Engineer: The surface this nanobody covers is a patch of loops, strands and helices on an S1 motif domain-containing protein from Streptomyces.

The target sequence is: MSEFSWPDRSQVPTPEAINRSWPSTVAALPLGSHVSGRVVARQPFGVFLLIDGVSNALGLAEITAMPHHMELPAMGAVAGEVIWHADRNRQVKIRLDEWALPNSSRLGTTGCATTAPDPSGNNGE

The starting binder is: QVQLQESGGGLVQAGGSLRLSCAASGRIDGEVLMGWFRQAPGKEREFVAAVNFTRGKIYNADSVKGRFTISRDNAKNTVSLQMNSLKPEDTAVYYCAALDRGVRPDLTDFYWGQGTQVTVSS

Modelled complex:
């Protein structure tokens, strides 16, 4: 059974860097963008990603975008589509390519934000 | 808005048992996952156990495997955590957590309870 943990702080951008770069991250990763990256931590609700080319971004691929018959991916290389920008906790939400159905993805931003907890600010302060 | 209410914490001797309960109310028809995290003073909140409702899958942290059992109450959006063979290192505030579908079905809303103290004396 794979261990569930928060991202290793030495392997991900600091909260300060993520916050400072957030406007640039959003601009670089518009909804619908295709990205590559790697899984750096696994939790029951999803996997945390580093995104190639956007060094101060933290991605999250959540199980709600995962088909019922699939398992959480292992650590390592992945690719997917940007489906949301979670402003509250500065996370880029990703649907992984292996989770995409043959039908086109239904993406739309309504401004509704969702969050997953982070290691130090579980309730946002 | 989902609201979580924990109960069942308290003081117990090492080797003893407690049963925590968490009831979810409000917008509960989209529940994806409910479970428990815990936080000891000066430490990060850590995963304990969870039930994925849509997949019917149960997860346990390695540190509690074989000692803690999470279960879902039939007829209610309630999860319980049976904690057996308790150790002093299990002392923490235990937080119920719920992952519910948001306005978009491929996104989530994540909720925390207020926490319940579990203290295991040696």
């Amino acid at each position: 059974m794979s261990e569930f943990s928060w991202p290793d702080r030495s392997q991900v951008p600091t909260p300060e860097a993520i916050n400072r770069s957030w406007p640039s991250t959003v601009a670089a990763l518009p909804l619908g963008s295709h990205v590559s990256g790697r899984v750096v931590a696994r939790q029951p609700f999803g996997v945390f990603l580093l995104i190639d080319g956007v060094s101060n971004a933290l991605g999250l691929a959540e199980i709600t975008a995962m088909p019922h018959h699939m398992e959480l991916p292992a650590m390592g290389a992945v690719a997917g589509e940007v489906i949301w920008h979670a402003d509250r906790n500065r996370q880029v939400k990703i649907r992984l390519d292996e989770w995409a159905l043959p039908n086109s993805s239904r993406l739309g931003t309504t401004g509704c934000a969702t969050t997953a907890p982070d290691p130090s600010g579980n309730n946002g302060e | 808005q989902v609201q979580l209410q924990e109960s069942g914490g308290g003081l117990v001797q090492a080797g003893g048992s407690l049963r925590l309960s968490c009831a979810a109310s409000g917008r509960i028809d989209g529940e994806v996952l409910m479970g428990w995290f815990r936080q000891a003073p000066g430490k990060e909140r850590e995963f304990v156990a969870a039930v994925n409702f849509t997949r019917g899958k149960i997860y346990n942290a390695d540190s509690v495997k074989g000692r803690f059992t999470i279960s879902r109450d039939n007829a209610k959006n309630t999860v319980s955590l049976q904690m057996n063979s308790l150790k002093p290192e299990d002392t923490a505030v235990y937080y119920c957590a719920a992952l519910d579908r948001g306005v978009r079905p491929d996104l989530t809303d994540f909720y925390w309870g207020q926490g319940t103290q579990v203290t295991v004396s040696s």

How does the binder sit?

Analyst: Its CDRs cover the target's Pro44, Phe45, Glu62 to Thr64, His68, Ile83 and Trp84, while its framework meets the target's Phe4, Trp6 and Arg9. Numbering runs sequentially along each chain, without an antibody scheme. All structures and binding effects here are computed predictions, with no laboratory measurement behind them. Each candidate carries substitutions in the binder and is compared with the baseline, the best design so far.

Engineer: Are R55F in CDR2 and R101H in CDR3 likely to make the binder stickier?

Analyst: No, it is predicted to be less sticky. Arg55 hydrogen-bonds to the backbone of the target's His68 and Met70. Phenylalanine lies against the target's His68 and His69 but cannot donate those bonds, while His101 keeps the contact with target Thr64. The lost bonds are a plausible cost, though two residues change and the pose moves.

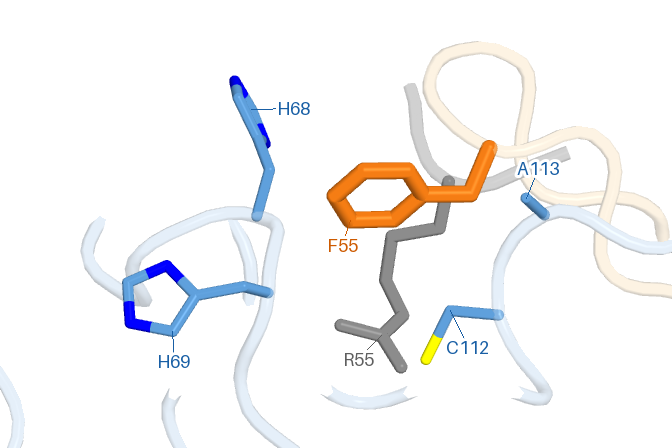
R55F near target His68 and His69, with the old binder laid onto the new pose, the old side chain gray, the new one orange and target residues blue. Here and below, any dashes link polar atoms that lie close in one sampled model; the discussion ignores those that don't recur across predictions.

Engineer: Summarise the binding consequence of L33F in CDR1.

Analyst: Reduced binding is predicted. Leu33 rests on the target's Pro44, and phenylalanine reaches its Phe45 as well. The added contact brings no benefit, perhaps because the rigid ring fits this spot less comfortably.

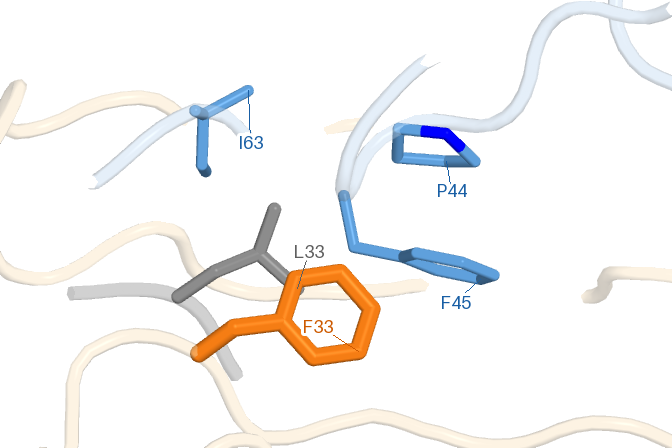
L33F beside target Pro44, Phe45 and Ile63.

Engineer: Statement: L33F with the CDR3 substitutions P105A, L107I and T108R would impair recognition. True?

Analyst: True, the model predicts impaired recognition. Phe33 again reaches target Phe45, and Ala105 finds target Trp84. However, Ile107 loses leucine's hydrophobic contacts with the target's Ile83 and Trp84, and Arg108 gives up threonine's hydrogen bond to target Glu62. The pose changes too, so the blame cannot be apportioned.

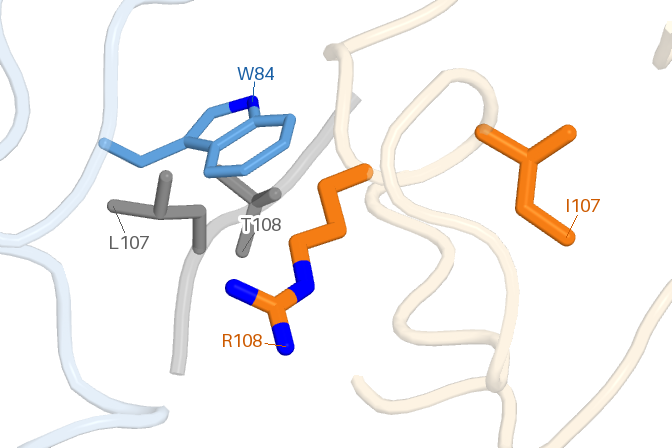
T108R and L107I near target Trp84, with the old binder laid onto the new pose.

Engineer: Could T54V in CDR2 weaken the interaction?

Analyst: Unlikely; predicted binding stays similar. Thr54 only grazes the target's His68. Valine, with a methyl in place of the hydroxyl, makes fuller contact, but apparently too little to matter. The baseline stands.

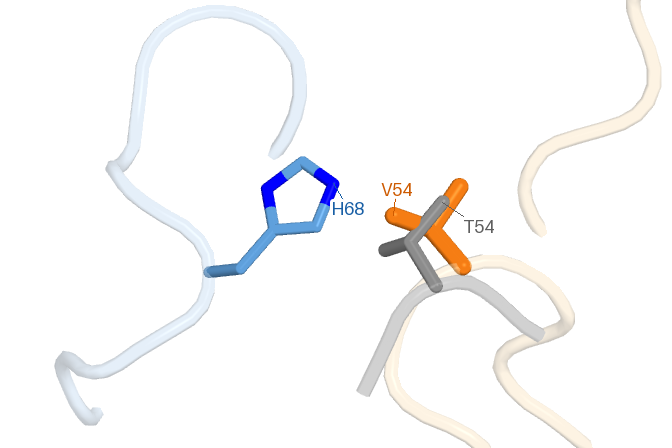
T54V beside target His68.

Engineer: Does a candidate with L99N and L107F, both in CDR3, bind more tightly than the baseline?

Analyst: No, predicted binding is weaker. Leu99 sits against the target's Phe45 and Ile63, and Leu107 against its Ile83 and Trp84. Polar asparagine and bulky phenylalanine only brush the surface, and the binder shifts, with its Val32 leaving target Ile63 and Thr64. Either substitution could be spoiling a hydrophobic fit.

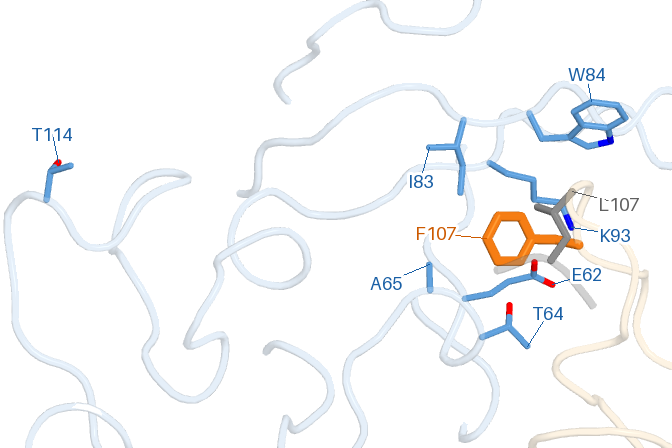
L107F among target Glu62, Thr64, Ile83 and Trp84.

Engineer: Would you expect F110L in CDR3 to help the binder engage the target?

Analyst: Yes, it is predicted to help. Leucine keeps the contact with target Phe45 and adds a backbone hydrogen bond to target Arg88, although the binder's Thr108 fits less closely against target Glu62. The smaller side chain may let the main chain approach. This becomes the baseline.

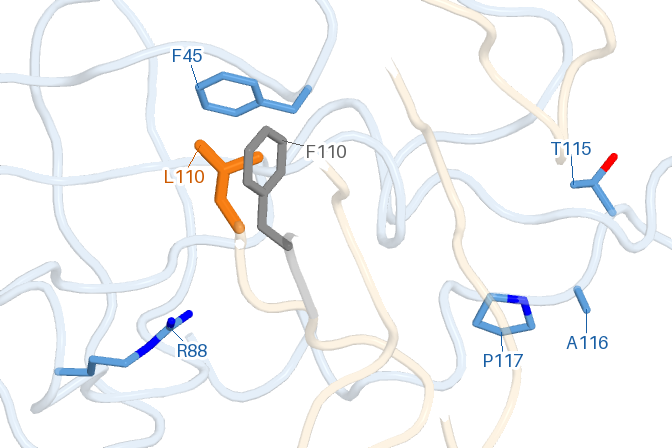
F110L near target Phe45 and Arg88.

Engineer: Is D106G in CDR3 likely to make the binder stickier?

Analyst: Yes, the prediction is stickier, and it is carried forward. The hydrogen bond to target Thr64 uses the binder's backbone, so it survives. The binder's Phe37, Leu99 and Pro105 gain contacts with target Phe45, Thr64 and Ala65 respectively, while its Thr108 slips off Thr64. Glycine may let the loop settle, and it also removes a negative charge near target Glu62.

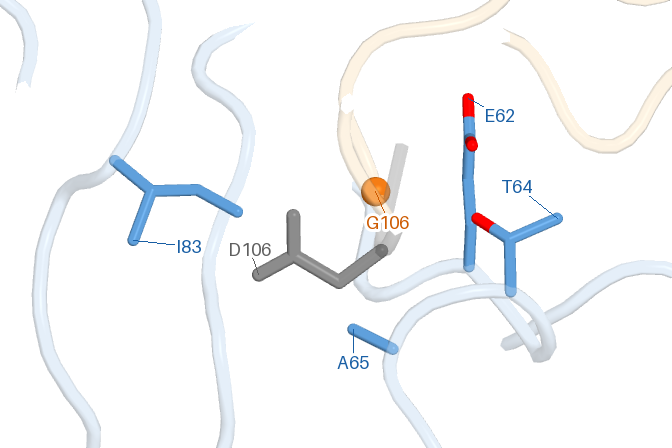
D106G near target Glu62, Thr64 and Ala65, with the old binder laid onto the new pose.

Engineer: Summarise the binding consequence of L99N with R101K, both in CDR3.

Analyst: Predicted binding is greatly reduced. Leu99 now bridges the target's Phe45, Ile63 and Thr64, whereas asparagine merely skims the latter two. Lys101 loses arginine's already faint contact with Thr64. The missing hydrophobic side chain seems the likelier cause, though it is not isolated here.

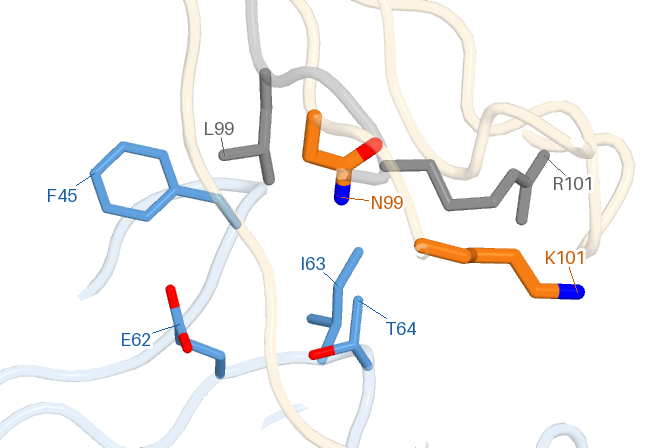
L99N and R101K near target Phe45, Ile63 and Thr64.

Engineer: Statement: G56N in CDR2 would impair recognition. True?

Analyst: Not true; predicted recognition stays steady. Neither glycine nor asparagine makes a lasting contact with the target, so there seems little to gain or lose. The baseline keeps glycine.

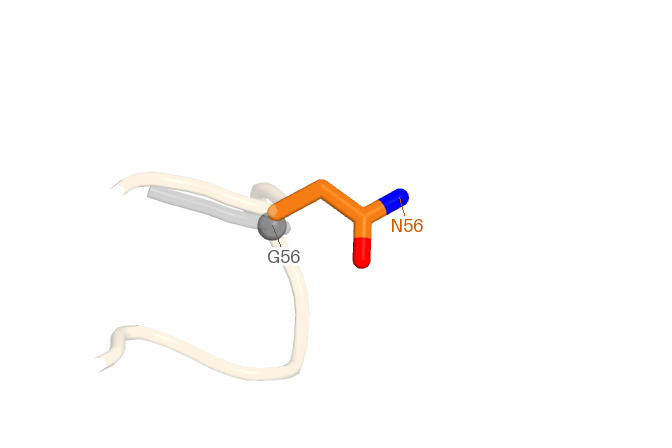
G56N, with no target residue close enough to be drawn.

Engineer: Could L33Y in CDR1, with L99V, P105G and L107Q in CDR3, weaken the interaction?

Analyst: Yes, it is predicted to weaken it severely. In the baseline these residues touch the target's Pro44, Phe45, Ile63, Thr64, Ala65, Ile83 and Trp84. The candidate has no reliable placement, so its contacts cannot be read. Replacing three interface leucines while loosening the loop may remove too much support at once.

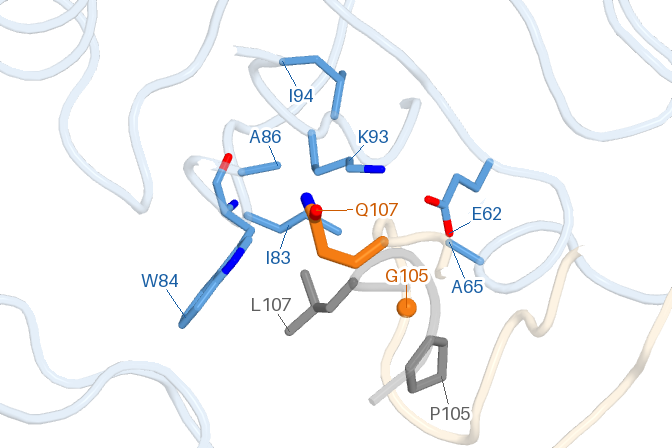
L107Q and P105G near target Ala65, Ile83 and Trp84, with the candidate laid onto the baseline's pose.

Engineer: Does the CDR3 candidate L99I bind more tightly than the baseline?

Analyst: No, predicted binding is much weaker. Isoleucine keeps target Phe45 but loses Ile63 and Thr64. The pose moves, and the binder's Val32, Phe37 and Ala50 lose contacts too. Isoleucine is as large and as greasy as leucine but branches nearer the backbone, which suggests that shape matters here.

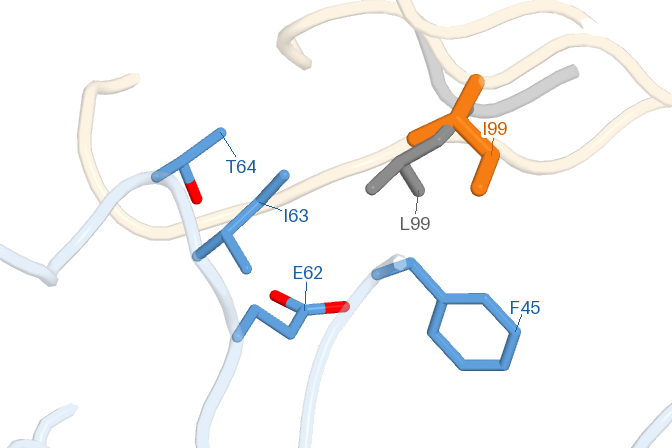
L99I beside target Phe45, Ile63 and Thr64.

Engineer: Would you expect N52D in CDR2 and L107V in CDR3 to help engagement?

Analyst: Yes, the prediction is that they help, and both enter the baseline. Asp52 grazes target Ile63 just as asparagine does, and the smaller Val107 retains target Ile83 and Trp84. The binder's Arg55 gains a hydrogen bond to the backbone of target Ile63. Aspartate might help orient that arginine, but neither substitution can be credited alone.

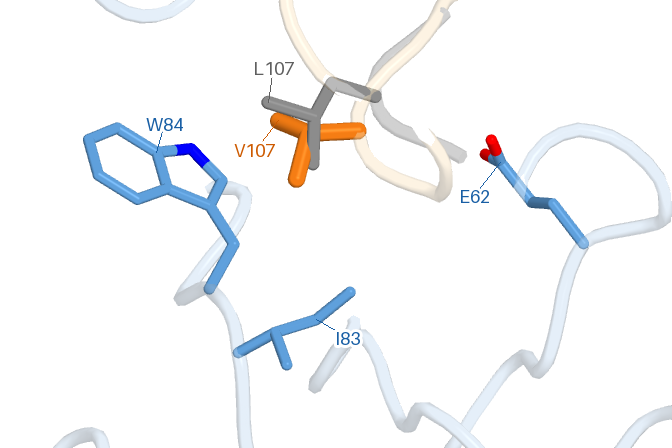
L107V beside target Glu62, Ile83 and Trp84.

Engineer: Is L33W in CDR1 likely to make the binder stickier?

Analyst: No, it is expected to be far less sticky. Tryptophan adds target Phe45 to leucine's contacts with Pro44 and Ile63. Yet the binder's Ala50 leaves Pro44, and its Glu44 loses the salt bridge to target Arg9. As with phenylalanine, a large ring may disturb the surrounding fit.

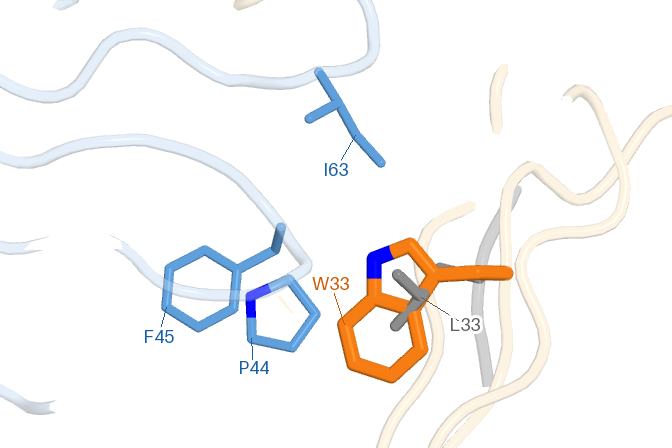
L33W among target Pro44, Phe45 and Ile63.

Engineer: Summarise the binding consequence of T54V on the current baseline.

Analyst: Predicted binding is essentially unaltered, so it is not adopted. Threonine already lies against target His68, and the similarly shaped valine does the same. Elsewhere, the binder's Glu44 sits less snugly against target Arg9.

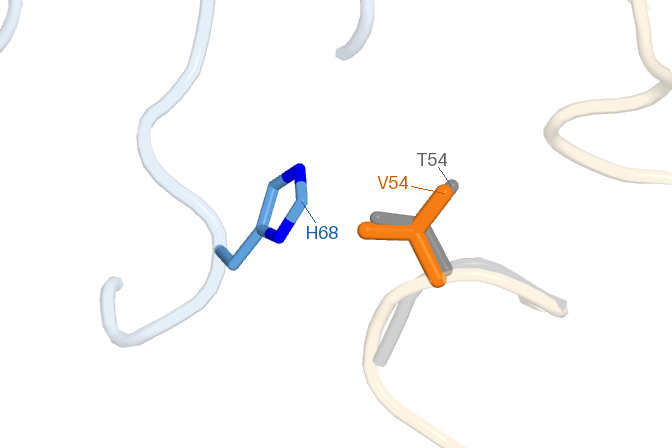
T54V next to target His68.

Engineer: Statement: A50I in CDR2 with R104I in CDR3 would impair recognition. True?

Analyst: True, recognition is predicted to suffer. Arg104 lies against the target's Trp84, a favorable partner for arginine, and isoleucine loses that contact. Ile50 still meets target Pro44, but the binder's Tyr59 no longer does, and its Leu33 trades target Ile63 for Phe45. Crowding, the lost arginine or both could be responsible.

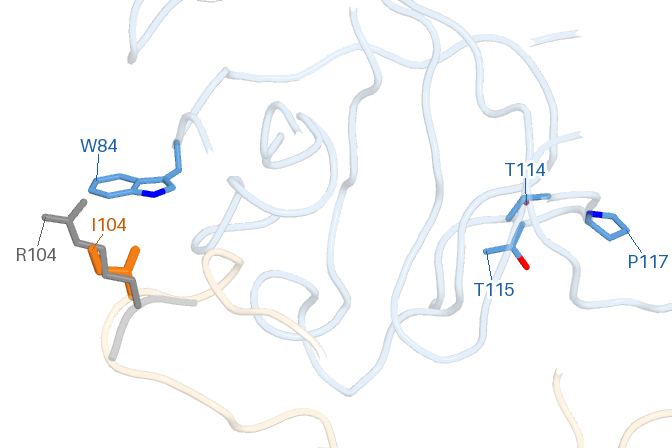
R104I near target Trp84.

Engineer: Could E31I in CDR1, T54V in CDR2, and G102T and T108A in CDR3 together weaken the interaction?

Analyst: Unlikely; they are predicted to strengthen it, and all enter the baseline. Positions 31 and 102 make no stable target contact before or after. Ala108 gives up threonine's side-chain hydrogen bond to target Glu62, but its backbone bonds to both Glu62 and Lys93, and it touches target Thr64. Val54 adds a backbone bond to target His68. The pose shifts, costing the binder's Val32, Leu99 and Pro105 some contact. The new backbone bonds may explain the gain, but no single substitution earns the credit, and T54V alone is neutral on earlier baselines.

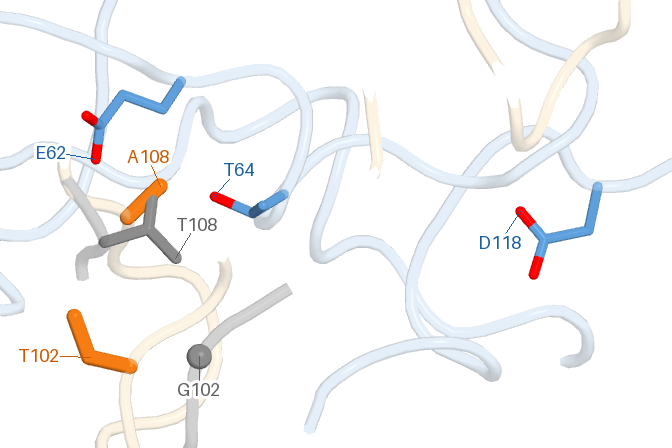
T108A and G102T near target Glu62 and Thr64.

Engineer: Does the CDR2 candidate Y59H bind more tightly than the baseline?

Analyst: No, predicted binding is essentially unchanged. Tyrosine touches the target's Phe4 and Pro44, while the smaller histidine keeps only Phe4, suggesting that this Pro44 contact is dispensable. Tyr59 stays.

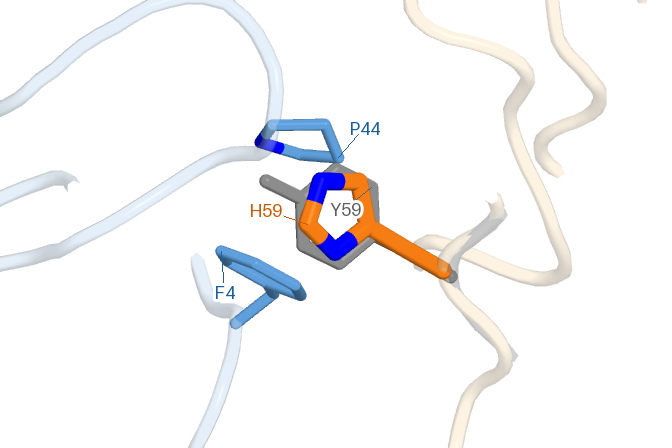
Y59H beside target Phe4 and Pro44.

Engineer: Which design comes out best overall?

Analyst: The one carrying E31I, N52D, T54V, G102T, D106G, L107V, T108A and F110L. It is predicted to bind far better than the starting design, with a confidently modelled interface.

Its sequence is: QVQLQESGGGLVQAGGSLRLSCAASGRIDGIVLMGWFRQAPGKEREFVAAVDFVRGKIYNADSVKGRFTISRDNAKNTVSLQMNSLKPEDTAVYYCAALDRTVRPGVADLYWGQGTQVTVSS

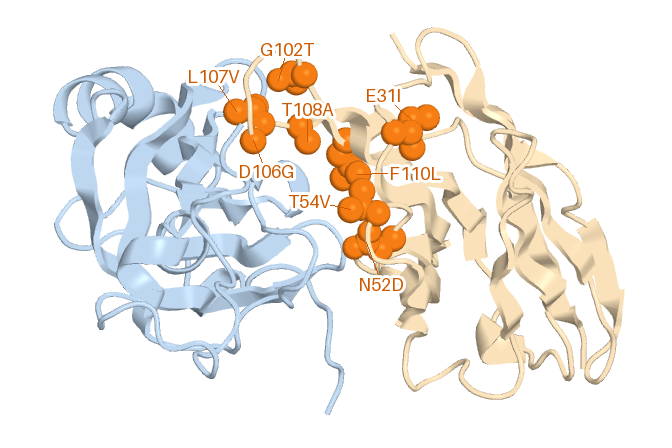
The final complex, with the target pale blue, the binder pale orange and side chains that differ from the start as orange spheres.

Engineer: What does this target want from a binder?

Analyst: The predictions favor well-fitted aliphatic side chains over the target's Pro44, Phe45 and Ile63, supplied by the binder's Leu33, Leu99 and Leu110. They also favor a compact CDR3 stretch, with Val107 against target Ile83 and Trp84, and Gly106 and Ala108 offering backbone hydrogen bonds to target Thr64, Glu62 and Lys93.

Around that core, the best design keeps the binder's Arg55 bonding to target backbone, Arg104 against target Trp84, and salt bridges from binder Glu44 and Lys57 to target Arg9 and Glu71. The binder's Phe37, Phe47 and Trp112 cover the target's Phe4 and Trp6. Binder positions 54, 56 and 59 tolerate the modest changes tried.

The predictions argue against aromatic rings at binder position 33 and against replacing Leu99, even with isoleucine. Removing Arg55 or Arg104 also looks risky, though those changes only appear alongside others. On this surface, shape and close backbone approach seem to count for more than added bulk.